The starting design is a 67-residue, three-helix minibinder set against an Hpt domain-containing protein from Hydrogenophaga.

Target sequence, which may be one domain of the protein: MFDPSKLELLIGPAPDAQRHVLEKLVEELRAALPAMQQACQENQWQVVQNYAHKYRGTSAVVGASSCAEVLGLLEHAIIVSETQPVPQLLASLNEAIANFEHAVIVHLQTLGALNERPDNH

Starting design: PLSKKELEKKFKEAYEKFLKYFEKNGLKIPETTKKIDIEIDLFFDDFDDDDLEAAIDFFDFIAKTLQ

The predicted pose of the binder on its target:
Amino acid sequence: MFDPSKLELLIGPAPDAQRHVLEKLVEELRAALPAMQQACQENQWQVVQNYAHKYRGTSAVVGASSCAEVLGLLEHAIIVSETQPVPQLLASLNEAIANFEHAVIVHLQTLGALNERPDNH
Amino acid sequence: PLSKKELEKKFKEAYEKFLKYFEKNGLKIPETTKKIDIEIDLFFDDFDDDDLEAAIDFFDFIAKTLQ
């Protein structure tokens, strides 16, 4: 799901820095999902694989372990040319992203980082 | 393929750019440089080389995005 200990080792209990990194990854994943879904509908498997490869590593680094796991399964399915489960894996990714975002919000509230974030109204 | 030591060196370079960019934008990261120097082996023991390369690219991306 989300393991904040990895990011804390990299940048410490630095609320604003953690907020920036975590919110940027959430934004990137939320944008990547519909791009992957569209590529899947168009049978552009290389595009799906490229997104999955990129975001698996970044998810692993920040401790978004459920996202990293599903992205790894997506990448593997395409590498071995067994793409039948890809739509279901993308649905699982959507759920993993939502759970990650929720866990990030809770984590950042615990750190006090969201009270200092500029409001985007 | 790059050795683990070479990948760790590249990670430190990307990570230092990231820290400088955060500091330049008023984001304080207390004592993180000392922690990363001591704990880098522990942090990345479970990462394969692809994960470490992705970490390098991620920190470079974040630093560029913050300008």

The binder's first two helices cover the target's Leu9, Leu10 and Ile11. Its third helix lays Phe58 against the target's Val21, Thr58 and Val62, and Phe61 against the target's Lys24 and Glu28. All structures and binding changes described here are computed, and none is confirmed by measurement.

The first variant combines F18M in the binder's first helix with D51E and A54D in its third. Phe18 rests on the target's Ile11 and Val21, Asp51 forms a salt bridge with its Arg56, and Ala54 lies over its Gly57. In silico, these swaps should raise affinity, and the variant becomes the best design so far. The binder shifts: Asp54 takes over target Arg56, Glu51 pairs with target Lys6, and Met18 keeps target Ile11, while binder Phe11 and Tyr15 draw away from target Leu10. Pairing both positive residues probably helps, though no swap can be credited alone.

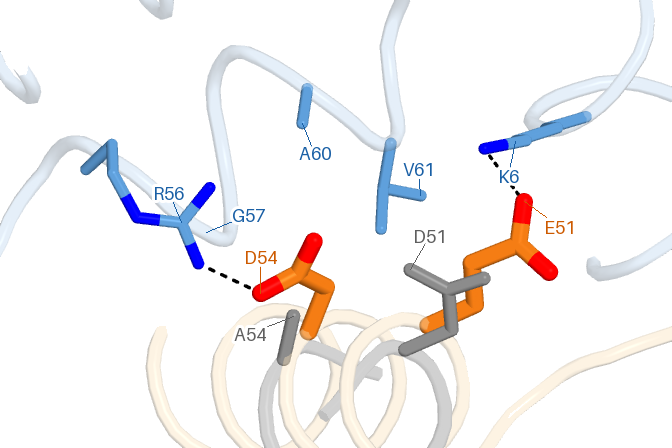
A54D and D51E near target Lys6, Arg56 and Gly57, with the old binder laid onto the new pose, old side chains gray, new ones orange and target residues blue. Dashes in these pictures mark polar contacts in a single prediction; a bond that most other predictions lack is treated as absent in the text.

T65I replaces a third-helix threonine that touches target Glu28. The variant's predicted affinity increases, and the swap is carried forward. Ile65 lies against the target's Val21 and Lys24, and binder Phe61 and Leu66 pick up target Lys24 and His20, respectively. Isoleucine likely suits this surface because both valine and the stem of lysine offer hydrocarbon to pack against.

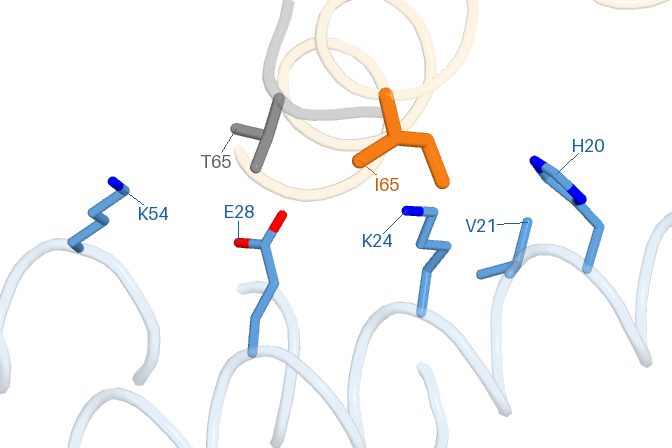
T65I beside target Val21, Lys24 and Glu28.

F11Y, K28R and F58Q come together. Binder Phe11 has no lasting target contact, the loop residue Lys28 grazes target Ala14, and Phe58 sits among the target's Leu7, Leu10, Ile11, Thr58, Val61 and Val62. Predicted affinity stands far below that of the best design so far. No reliable pose emerges, so the new contacts are unknown. A polar amide in that hydrophobic pocket is the likeliest cause, although the other swaps may contribute.

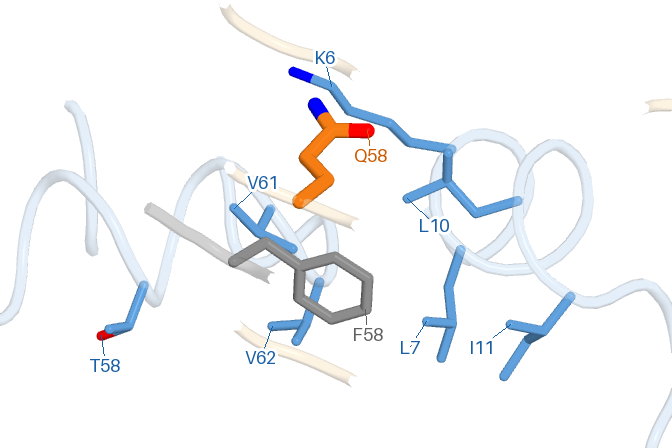
F58Q among target Leu7, Leu10, Ile11, Thr58, Val61 and Val62.

Y15L and F43Y alter a first-helix tyrosine that brushes target Leu10 and a second-helix phenylalanine resting on target Leu9. Swapped into the best design so far, they sharply impair predicted binding. Tyr43 reaches both leucines, but Leu15 has no stable contact and binder Ile29 loses target Ile11. These modest changes hardly explain so large a drop; the ring at position 15 may support the binder's own fold.

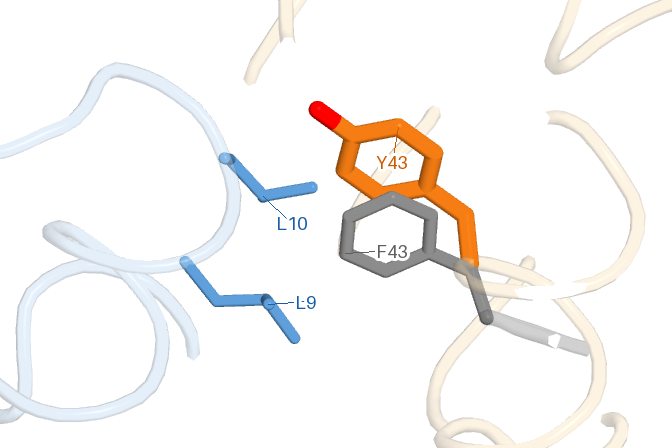
F43Y beside target Leu9 and Leu10.

F11Q changes only the first-helix phenylalanine that makes no lasting contact with the target. In silico, it should lower affinity greatly. Gln11 makes no such contact either, so the interface offers no explanation. Phe11 may help hold the binder's helices together, a job for which polar glutamine is poorly suited.

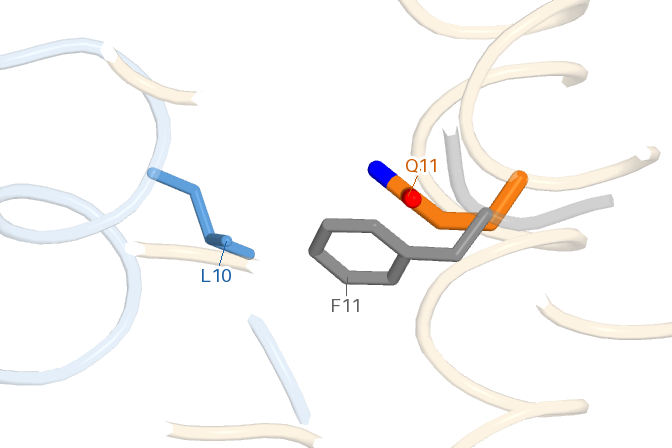
F11Q shown with target Leu10.

D54T and F58L alter the aspartate that pairs with target Arg56 and the ring in the target's hydrophobic pocket. The variant's predicted affinity decreases steeply, and it has no dependable pose. Threonine cannot make the salt bridge and leucine fills less space than phenylalanine, so either loss could be responsible.

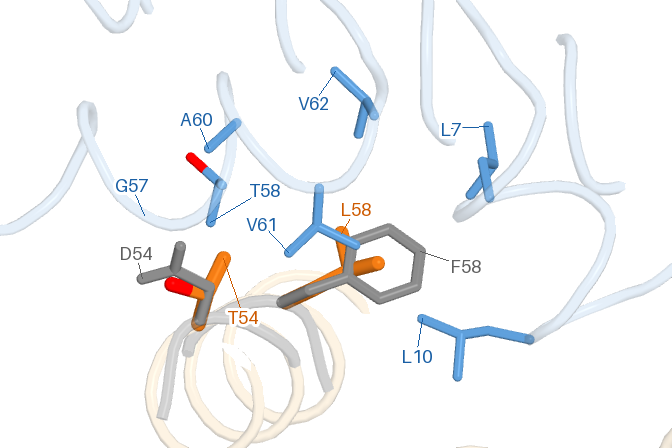
F58L and D54T near target Leu7, Leu10, Gly57, Val61 and Val62.

Y15I replaces the binder tyrosine that just reaches target Leu10. Modelled affinity stands far below that of the best design so far. Ile15 holds no steady contact. Binder Thr32 and Thr33 gain hydrogen bonds to the target's backbone, but Phe22 loses target Val21 and Leu27 loses target Ala17 and His20. Taken with the Y15L variant, this suggests that tyrosine positions the surrounding binder in a way these aliphatic residues cannot.

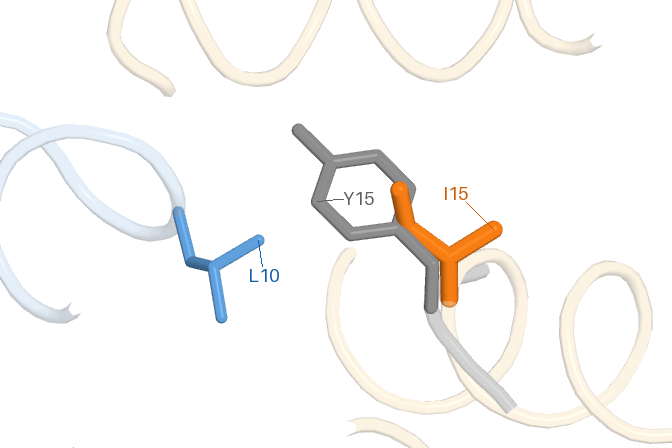
Y15I shown with target Leu10.

F22L, D54E and F61M are tried together. Phe22, in the first helix, covers the target's Ile11, Ala17 and Val21, Asp54 meets its Arg56 and Gly57, and Phe61 spans its Lys24, Leu25 and Thr58. The swaps severely impair predicted binding. Leu22 loses steady contact, Glu54 keeps only the salt bridge, and Met61 keeps only target Thr58. Lost aromatic packing is a plausible cause.

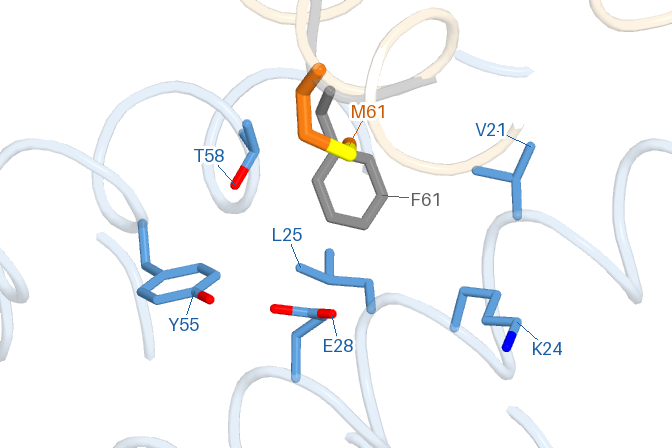
F61M near target Lys24, Leu25 and Thr58.

F22W and D54M revisit two of those sites, while I62Y replaces a third-helix isoleucine on target Val21. In silico, the combination should lower affinity substantially. Tyr62 still touches that valine, but Trp22 does not, and Met54 lies on target Gly57 and Ala60 with no salt bridge. Binder Met18 and Ile29 also leave target Ile11. Crowding by larger rings and loss of the charge pair could both matter.

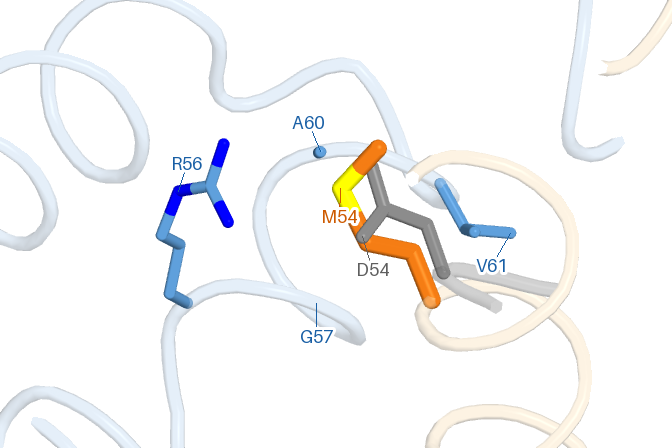
D54M near target Arg56, Gly57 and Ala60.

I29V and F43V shrink a binder loop residue on target Ile11 and the ring on target Leu9. The variant's predicted affinity is roughly maintained, and it is not adopted. Val29 only skims target Ile11 and Ala14, while Val43 still meets target Leu9. A small hydrophobic side chain appears sufficient at position 43.

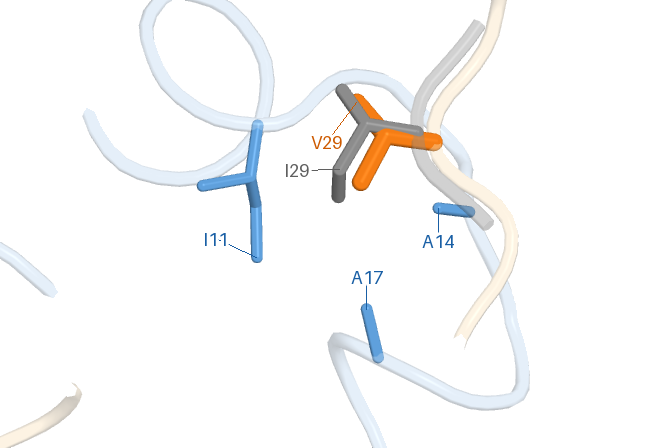
I29V near target Ile11, Ala14 and Ala17.

F11Y, F61L and I65Q change the noncontacting Phe11, the ring on target Lys24, Leu25 and Thr58, and the isoleucine on target Val21 and Lys24. Computed affinity stands far below that of the best design so far. Leu61 retains only target Thr58, Gln65 retains only target Lys24, and Tyr11 grazes target Leu10. New hydrogen bonds from binder Tyr15 and Tyr21 apparently fail to offset thinner packing along the third helix.

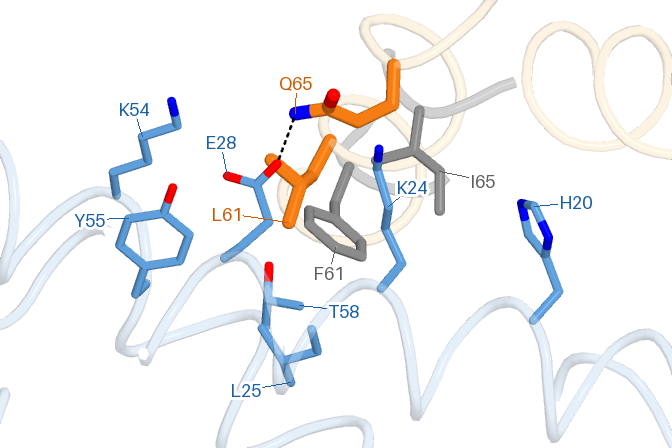
F61L and I65Q near target His20, Lys24, Leu25 and Thr58.

E13T changes a first-helix glutamate with no regular target contact, and I62V trims the isoleucine on target Val21. Swapped into the best design so far, they boost predicted binding, and both are kept. Val62 touches the same valine and Thr13 stays off the target, so the contacts do not explain the gain. Valine may fit more easily here, but its effect cannot be separated from that of E13T.

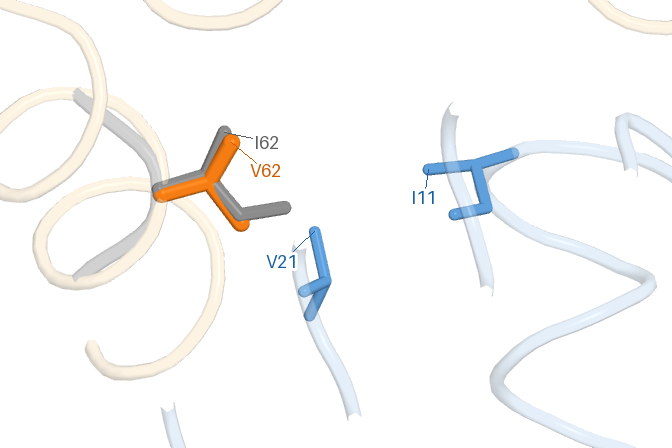
I62V beside target Ile11 and Val21.

I29V returns with D50Q and K64R, both in the third helix. Binder Ile29 rests on target Ile11, Asp50 has no settled contact, and Lys64 sits near the like charge of target Lys54. In silico, these swaps should leave affinity about the same, and they are not kept. Val29 holds target Ile11, Gln50 brushes target Arg56, and Arg64 forms a salt bridge with target Glu28. That bridge brings no evident net benefit, perhaps because the like charge remains nearby and binder Thr33 loses target Gly12.

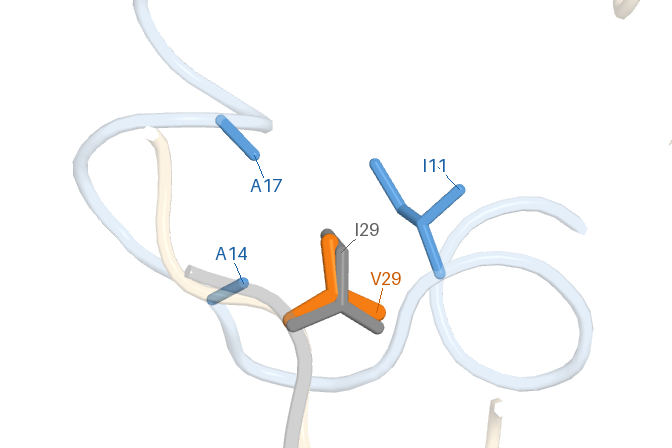
I29V shown with target Ile11, Ala14 and Ala17.

I29F puts a ring in place of the same loop isoleucine on target Ile11. The variant's predicted affinity decreases sharply. Phe29 finds no stable contact, binder Thr33 leaves target Ile11 and Gly12, and Leu27 leaves target Ala17. Since valine is tolerated, this loop position probably needs a compact, branched side chain.

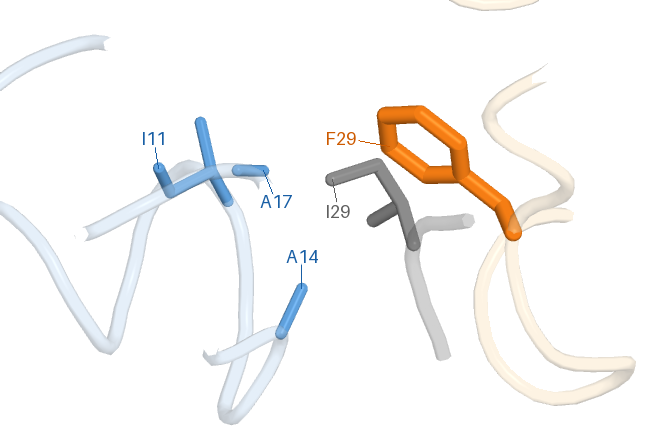
I29F near target Ile11, Ala14 and Ala17.

I36L, D54N and I65L are all conservative swaps. Ile36, in the second helix, skims the target's Leu10, Asp54 pairs with its Arg56, and Ile65 lies on its Val21 and Lys24. Predicted affinity stands below that of the best design so far. Leu36 has no steady contact, and Leu65 keeps its partners, though binder Leu66 loses target His20. Asn54 trades the salt bridge for a hydrogen bond, which may account for part of the decline.

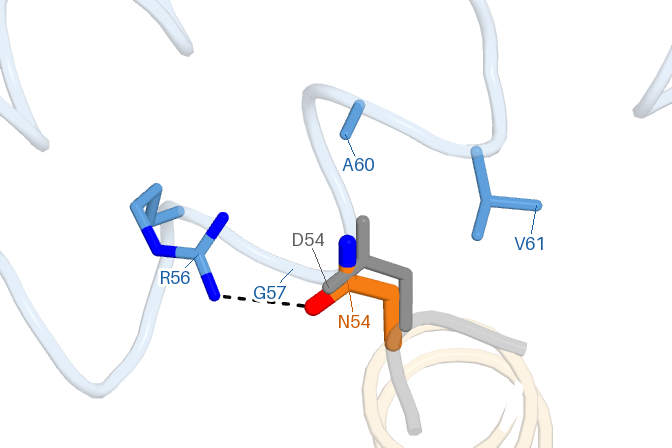
D54N beside target Arg56 and Gly57.

T33I, F61S and V62Y replace a second-helix threonine on target Ile11 and Gly12, the ring on target Lys24, Leu25 and Thr58, and the valine on target Val21. Together they greatly impair modelled binding. The binder shifts, and its Met18 and Ile29 leave target Ile11. Ile33 keeps the threonine's partners, while Ser61 hydrogen-bonds to target Lys24 and Tyr62 leans on that lysine. Removing one ring and adding another next door probably unsettles the third helix.

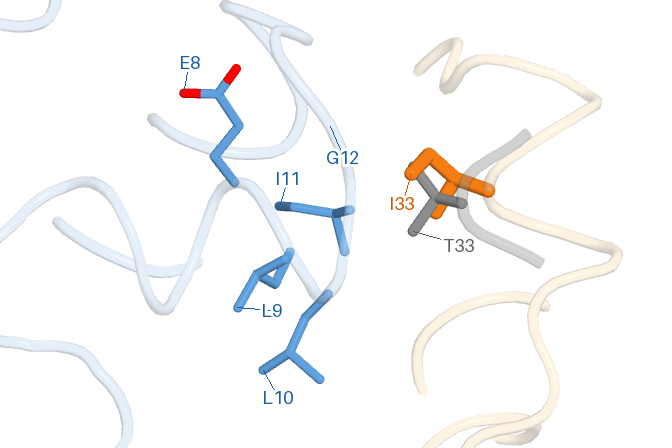
T33I near target Leu10, Ile11 and Gly12.

T33P joins D49N and D57A in the next variant. Binder Thr33 touches target Ile11 and Gly12; in the third helix, Asp49 has no persistent contact and Asp57 makes a backbone hydrogen bond with target Thr58. In silico, the swaps should lower affinity. Ala57 preserves that bond and Asn49 remains off the target, but Pro33 loses both contacts. Proline may also distort the second helix, making it the leading suspect.

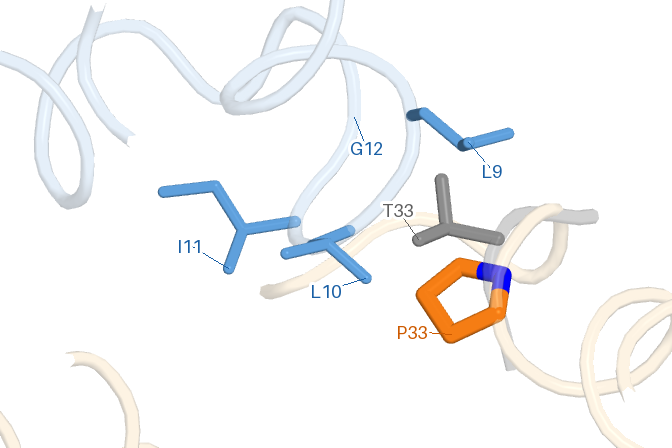
T33P shown with target Leu10, Ile11 and Gly12.

E51I, D54T and F61V replace the acids paired with target Lys6 and Arg56 and the ring on target Lys24, Leu25 and Thr58. The variant's predicted affinity decreases greatly. In a shifted pose, Ile51 lies on the target's Arg56, Gly57 and Ala60, Thr54 on its Lys54 and Gly57, and Val61 on its Lys24 alone. The new packing seems a poor substitute for the salt bridges and the ring.

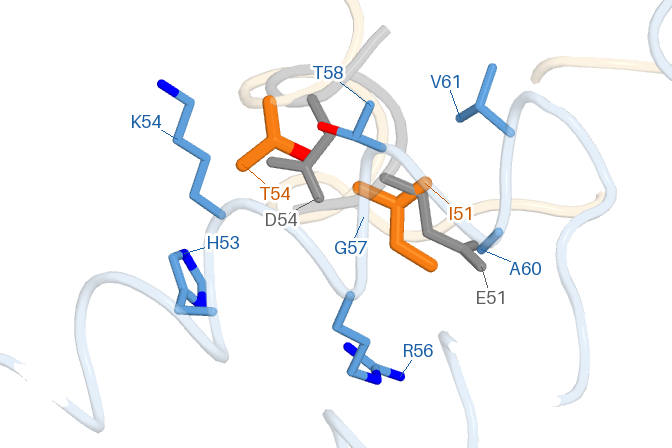
D54T and E51I near target Lys54, Arg56, Gly57 and Ala60, with the old binder laid onto the new pose.

The best design overall carries E13T, F18M, D51E, A54D, I62V and T65I. It is predicted to bind far better than the start, and its interface is modelled with confidence.

Final design: PLSKKELEKKFKTAYEKMLKYFEKNGLKIPETTKKIDIEIDLFFDDFDDDELEDAIDFFDFVAKILQ

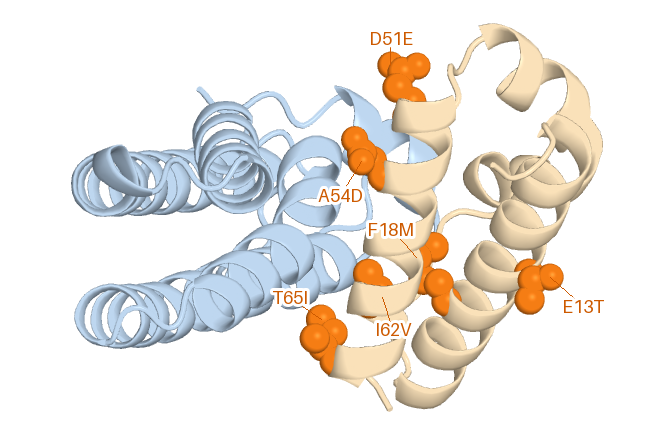
The final complex, with the target pale blue, the binder pale orange and side chains that differ from the start as orange spheres.

The predictions favor a binder whose third helix carries a hydrophobic interface. Phe58 sits among the target's Leu7, Ile11, Val21, Thr58, Val61 and Val62, and Phe61 covers its Lys24, Leu25 and Thr58. Beside them, a small Val62 and a nonpolar Ile65 meet target Val21, with T65I the only gain traced to a single swap. Binder Met18, Phe22, Ile29 and Thr33 close around target Ile11, while the acidic Glu51 and Asp54 pair with target Lys6 and Arg56.

They also favor keeping binder Phe11 and Tyr15 despite their scant target contact, and they tolerate valine at positions 29 and 43. They disfavor a ring at binder position 29. On the less certain evidence of combined swaps, they also disfavor tyrosine at 62, proline at 33, replacing Asp54, and giving up phenylalanine at 22, 58 or 61.